Student: The starting design is an 82-residue minibinder against a winged helix-turn-helix transcriptional regulator from Bacteroidota.

The binder's sequence is MEKLTHEEVLAKLKELKERMRNAETLEEKMEAYKEFKEFSKANIDTEPADSEEEAEVFKRAVYGMLDMMDKQYEKAKEEERQ

The target's sequence is MAITYEKKLPTVLNNGLGKFFEVISGKWKAFLLFHIHTGVKRPGQLQRIIPEADRRVLDQQLNELLIHGLLHKKIVEQKPLHVEYELTTIGESILPVLCKMNDWGDFYKEENERRSHNEK

Predicted structure:
Amino acid sequence: MAITYEKKLPTVLNNGLGKFFEVISGKWKAFLLFHIHTGVKRPGQLQRIIPEADRRVLDQQLNELLIHGLLHKKIVEQKPLHVEYELTTIGESILPVLCKMNDWGDFYKEENERRSHNEK
Amino acid sequence: MEKLTHEEVLAKLKELKERMRNAETLEEKMEAYKEFKEFSKANIDTEPADSEEEAEVFKRAVYGMLDMMDKQYEKAKEEERQ
Repeated sequence: MAITYEKKLPTVLNNGLGKFFEVISGKWKAFLLFHIHTGVKRPGQLQRIIPEADRRVLDQQLNELLIHGLLHKKIVEQKPLHVEYELTTIGESILPVLCKMNDWGDFYKEENERRSHNEK
Repeated sequence: MEKLTHEEVLAKLKELKERMRNAETLEEKMEAYKEFKEFSKANIDTEPADSEEEAEVFKRAVYGMLDMMDKQYEKAKEEERQ
């Protein structure tokens, strides 16, 4: 039995880009994937790396990545609760794409700072 | 000697990040970042880990973040001199 997906894409977004953004949209998802890939697997440790993030938002985004099949969740111990996340093969395959997006983001950030400086 | 809890460390790190965001000059941002970096390193052992290997992975992630931020500020400082 498949889990019912809560949100349907409009027809214009029912394509590769639309699906990609549906899967990866979330302020912290890219950072979570990178850090889990390097071995930071516990939600508390991930929170420490992104201290400005709301814990509920991090947990929500981890769950969304799980539902979309990019992560596996492992309950290591129940008392005290010890949860670990790992990338799936699909989850690992998105990392090169995110690296390219990061490069563009750095360029854009520099461009915005240059524009702000010129407006003085 | 008092040790900070996980929650206390997170609260301070969040405060320092906000000061970096709200700073009006590059010099002010770099001062706040210097405090963030020193605090992060001083309190790196407050996270629980079941093994030295798990602790090392976490430490590497923290130092990797700091290295990336160092490079960003060094680049910004160079561009300001031009």

How does the binder sit?

Tutor: Its first helix lies against target G44, Q47, R48, P51 and E52. Binder E47 and D50, in a loop, form salt bridges with target R48 and R42, respectively. From the third helix, E54 also pairs with target R42, F58 rests against target Q45, R48 and I49, and K75 reaches target E110. Every structure and outcome here is computed, and none is measured.

Student: Would F58->Y make the binder better?

Tutor: Probably not; it looks far worse. The variant has no reliable predicted placement on the target. Tyrosine adds a hydroxyl to the ring lying against target Q45, R48 and I49, where it may lack room or a hydrogen-bond partner.

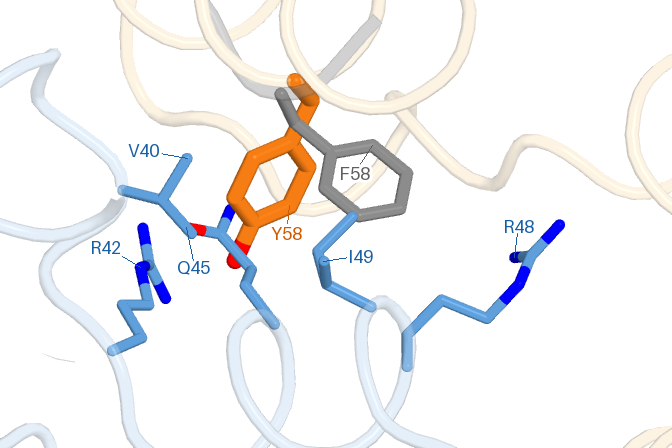
Binder F58->Y on the earlier pose, with the old side chain gray, the new one orange, and target residues including Q45, R48 and I49 blue. These views use one predicted model apiece and draw its polar contacts as dashes; some don't hold up in repeat predictions, and the text doesn't count them.

Student: Is binding lost with K17->W?

Tutor: No, it's predicted to be preserved. This first-helix lysine forms a salt bridge with target E52, whereas tryptophan lies against target P51 and E52. Binder M65 gains contact with target P51, but binder V9 and L13 lose some packing and E47 loses its salt bridge. Gains and losses may cancel, and the working design keeps lysine.

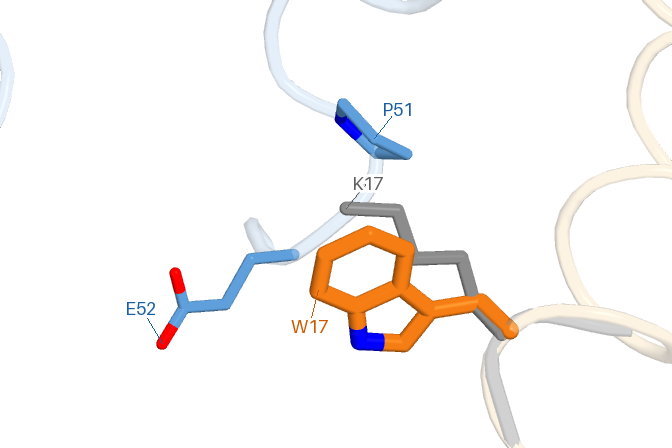
Binder K17->W beside target P51 and E52.

Student: Would the binder bind better or worse after D50->E?

Tutor: Worse, the prediction says, with no dependable bound arrangement. Glutamate keeps the charge but is one carbon longer, so the loop's salt bridge to target R42 may depend on aspartate's shorter reach.

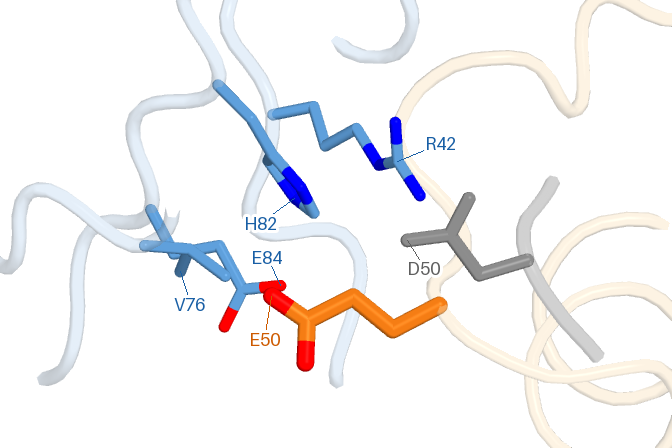
Binder D50->E on the earlier pose, near target R42, H82 and E84.

Student: True or false: combining T46->E, V57->L and A61->V weakens binding.

Tutor: True, predicted binding is much weaker, and the placement becomes uncertain. Originally, T46 in the second helix hydrogen-bonds to target R48, while in the third V57 meets target G39 and A61 grazes target H35, V40 and I49. Crowding or a lost hydrogen bond could be responsible, but these mutations aren't separated here.

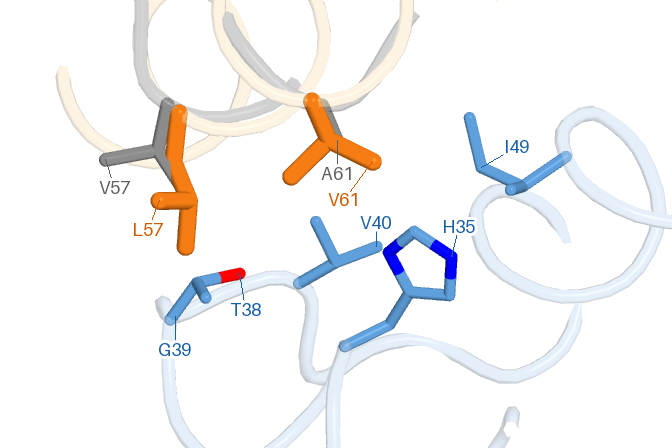
Binder A61->V and V57->L on the earlier pose, near target H35, G39, V40 and I49.

Student: Which direction does binding move with F58->N?

Tutor: Sharply downward in the prediction, which offers no convincing complex. Small, polar asparagine probably cannot replace the ring's broad contact with target Q45, R48 and I49. Together with tyrosine, it suggests that this site prefers a closely fitting nonpolar group.

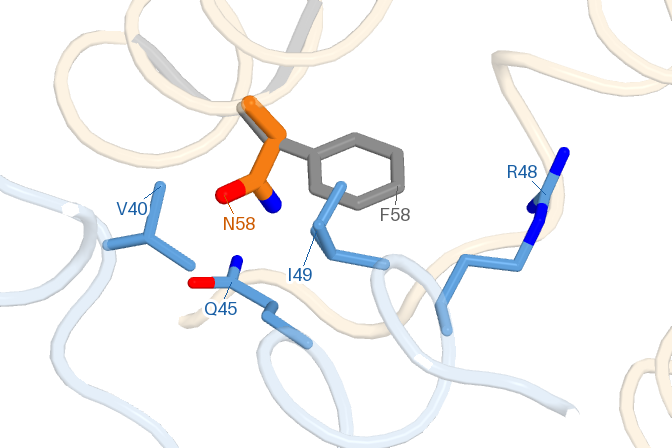
Binder F58->N on the earlier pose, near target Q45, R48 and I49.

Student: Which way does affinity for the target move with K17->H?

Tutor: Nowhere; predicted affinity stays about level. Histidine still touches target E52, without the salt bridge, and binder L13 loses contact with target P51. That bridge again seems dispensable, but histidine isn't adopted.

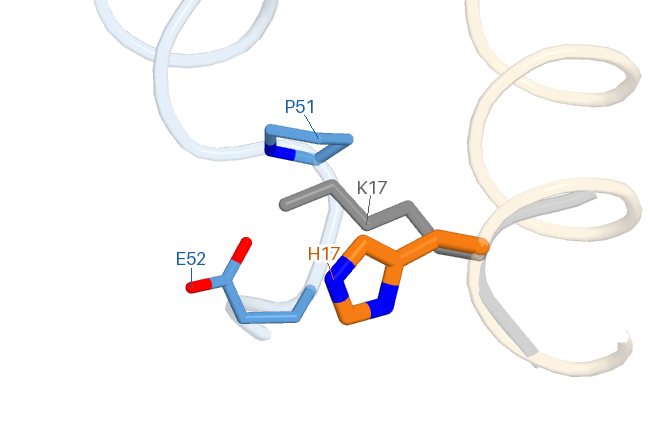
Binder K17->H beside target P51 and E52.

Student: Would E54->D, F58->Y and A61->I together improve the binder?

Tutor: Probably not; it looks much worse, and its position is unresolved. Shortening binder E54 could strain its salt bridge to target R42 and hydrogen bond to target Q45, while isoleucine adds bulk near target I49. Since F58->Y is already very damaging alone, the other mutations can't be judged.

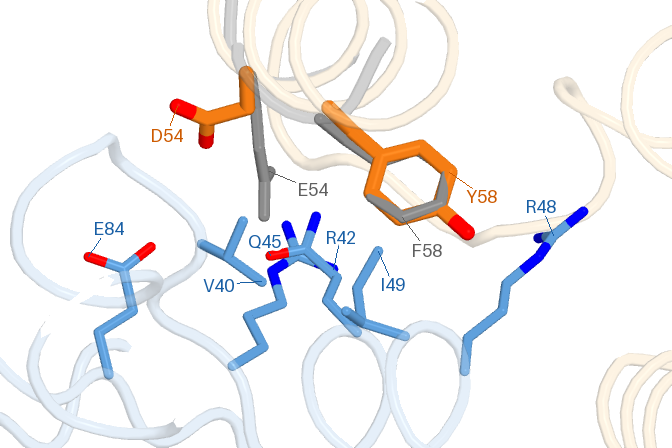
Binder F58->Y and E54->D near target R42, Q45, R48 and I49.

Student: Is binding lost with E47->K?

Tutor: Yes, predicted binding declines steeply, leaving no trustworthy pose. The loop's glutamate lies against target R48 and pairs with its charge. Lysine would put a positive charge beside that arginine, which plausibly repels it.

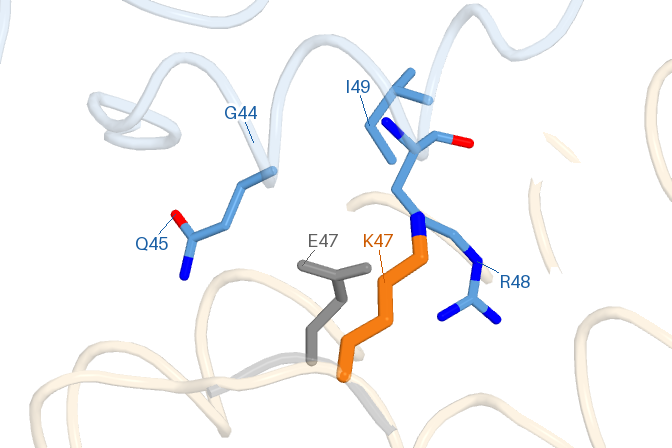
Binder E47->K on the earlier pose, near target G44, Q45 and R48.

Student: Would binding be better or worse after L10->M, F58->L and V62->L?

Tutor: Far worse, by prediction, with no clear docking. Binder L10 originally rests on target Q47 and R48, while V62 has no lasting contact. Losing the binder's F58 ring is a reasonable suspect, given the other replacements there, but this variant doesn't isolate it.

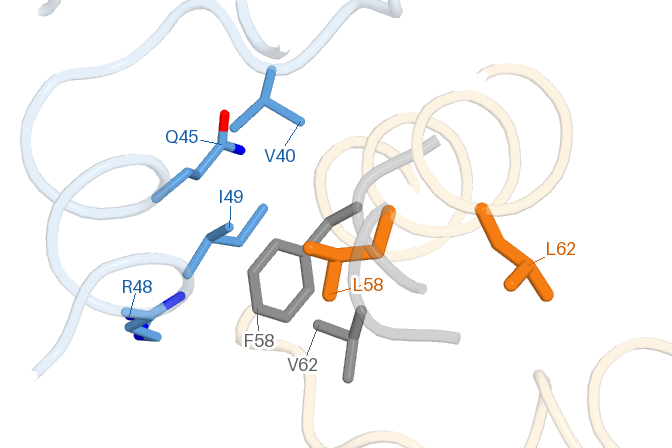
Binder F58->L and V62->L near target V40, Q45, R48 and I49.

Student: True or false: E47->T makes this a weaker binder.

Tutor: True, it's expected to be much weaker, and no reliable complex emerges. Threonine is neutral, so repulsion alone cannot explain both mutations here. Glutamate's length and charge together probably suit the surface around target R48. The starting sequence remains the working design.

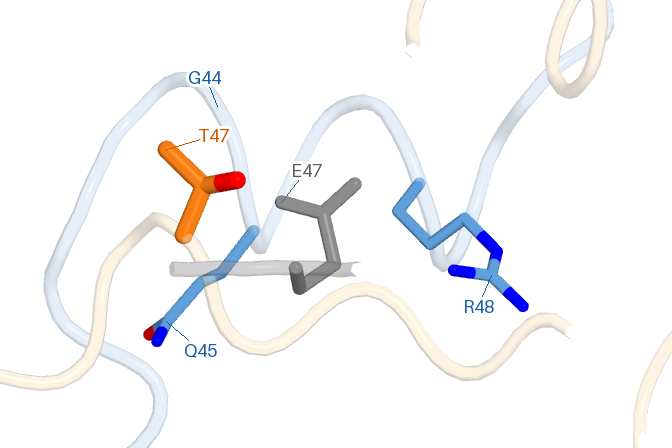
Binder E47->T on the earlier pose, near target G44, Q45 and R48.

Student: Which direction does binding move with M65->R?

Tutor: Upward, by a large predicted margin. Methionine in the third helix only brushes target I49. Arginine hydrogen-bonds to that residue's backbone and forms a salt bridge with target E52, while binder K17 loses its own bridge there. A long side chain with a charged, hydrogen-donating tip seems able to serve both partners. R65 enters the working design.

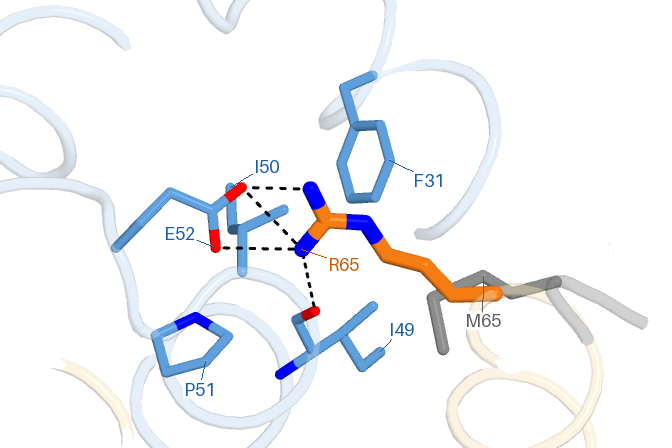
Binder M65->R near target I49, I50, P51 and E52.

Student: Where does affinity go with A61->V alone?

Tutor: Far downward in the prediction, with no settled placement. In the working design, A61 sits directly against target I49. Valine's branched side chain probably needs more room than this close approach allows, so alanine stays.

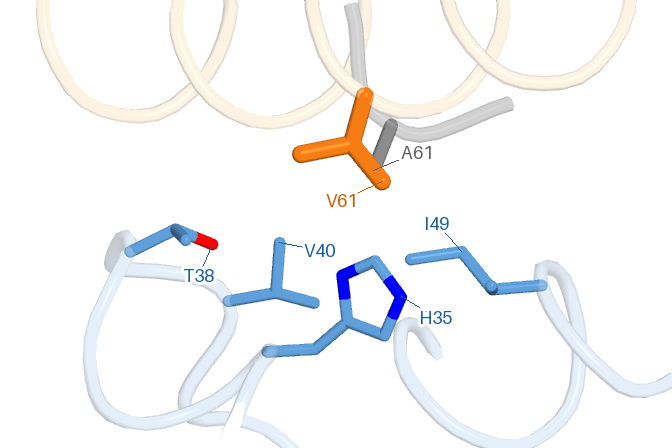
Binder A61->V near target H35, T38, V40 and I49.

Student: Would K17->W make this working design better?

Tutor: Probably, yes, and it is carried forward. Lysine and tryptophan both lie against target E52, so the contacts don't explain the gain. One possibility is that, with binder R65 having taken over the salt bridge, replacing lysine now costs less. A mutation that is neutral in one setting can help in another.

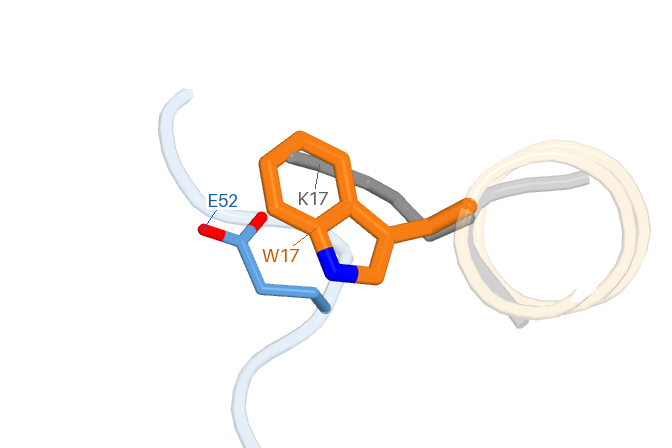
Binder K17->W beside target E52.

Student: Is binding lost with Q72->E?

Tutor: No, modelled binding is about the same. Neither side chain at this third-helix position makes a persistent target contact, which may be why the added charge matters little. The working design keeps glutamine.

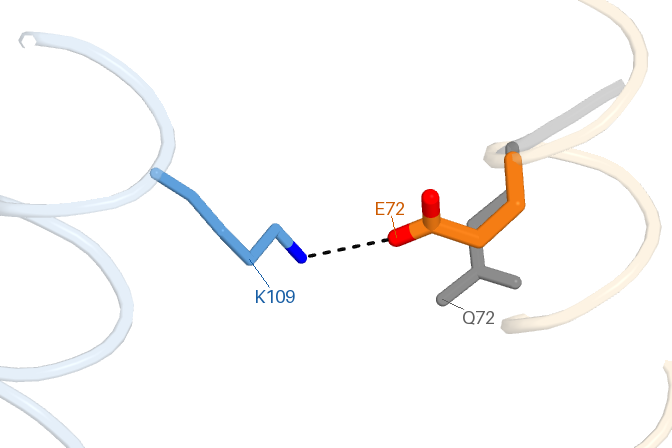
Binder Q72->E with target K109.

Student: Would it bind better or worse after H6->Y, W17->K and K71->R?

Tutor: Much worse, according to the prediction. Binder position 6 trades packing on target G44 for a hydrogen bond to its backbone, and K17 regains the bridge to target E52. Position 71 has no stable contact either way, and binder L10 loses touch with target R48. Undoing the helpful tryptophan may contribute, though its share is unknown. New polar contacts evidently don't guarantee improvement.

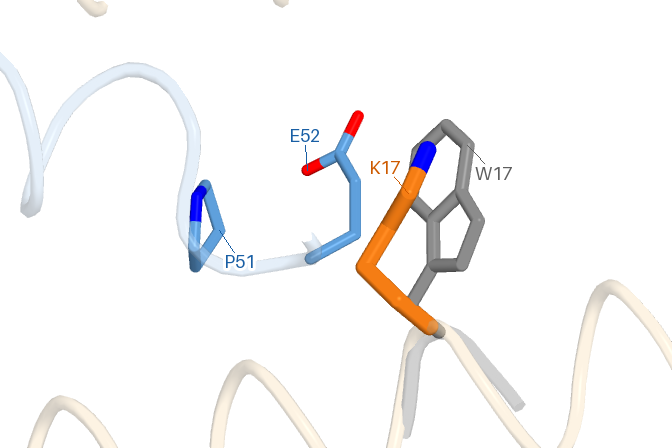
Binder W17->K beside target P51 and E52.

Student: True or false: H6->K, T46->Q and E79->F together weaken binding.

Tutor: False, predicted binding strengthens, and all three join the working design. Binder E79, late in the third helix, sits near the similarly charged target E113, whereas phenylalanine packs against target E113 and H117. That may replace repulsion with useful contact, though no mutation can take sole credit.

Meanwhile, binder position 6 lets go of target G44, and position 46 gives up its faint touch on target R48. Binder V9, L10 and N43 also lose contacts with that arginine. In return, binder K14 hydrogen-bonds to the backbone of target P51 and A53, and binder E47 meets target Q45.

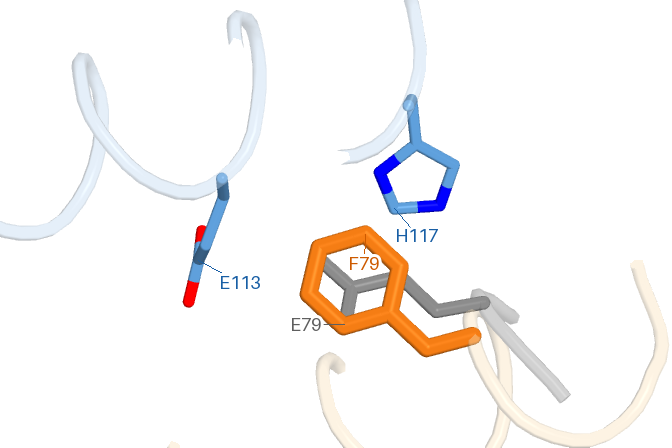
Binder E79->F beside target E113 and H117.

Student: Which direction does binding move with L13->F?

Tutor: Steeply downward, as modelled, so leucine stays. Both side chains contact target R48 and P51. However, binder K14 loses its hydrogen bonds to the target backbone, and binder V57 leaves target V40. New contacts from binder E47 to target G44 and binder V62 to target I49 apparently don't compensate. The larger ring may shift how the first helix sits.

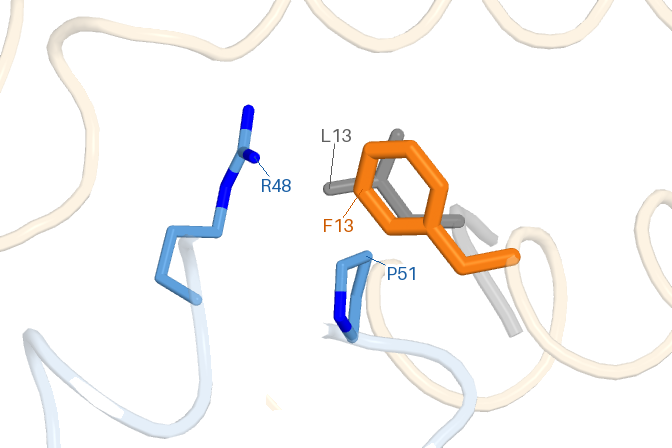
Binder L13->F beside target R48 and P51.

Student: Which design is best overall?

Tutor: The one carrying H6->K, K17->W, T46->Q, M65->R and E79->F. It is predicted to bind far better than the start, with a confidently modelled interface.

Its sequence is MEKLTKEEVLAKLKELWERMRNAETLEEKMEAYKEFKEFSKANIDQEPADSEEEAEVFKRAVYGRLDMMDKQYEKAKEFERQ

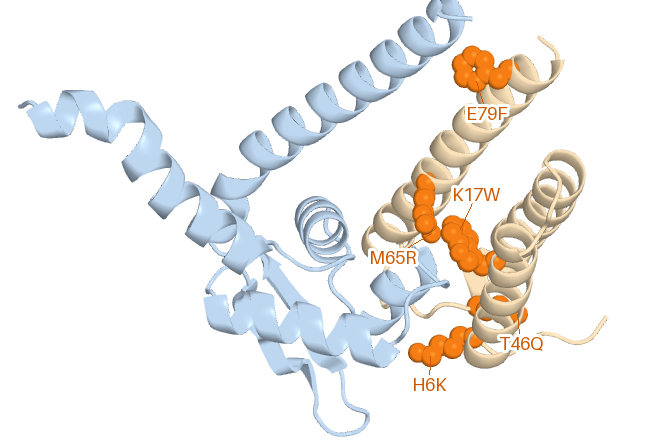
The whole final complex, with the target pale blue, the binder pale orange, and side chains that differ from the start as orange spheres.

Student: What does this target want from a binder?

Tutor: The predictions favor a close fit along the target from Q45 to E52. On the binder, that means phenylalanine at 58 against target Q45, R48 and I49, a small alanine at 61, and leucine at 13. Arginine at 65 gives the clearest gain, reaching target E52 and the I49 backbone, and with it present, tryptophan is preferred at 17.

Around that center, they favor binder glutamate at 47 beside target R48 and aspartate at 50 for target R42. The best design also uses E54 for target R42 and Q45, K14 for the target backbone, K75 for target E110, and F79 against target E113 and H117, though their individual contributions aren't isolated.

They argue against polar replacements at binder position 58, extra bulk at 13 or 61, a longer acid at 50, and giving up glutamate at 47. Even a conservative-looking mutation can be costly at these positions.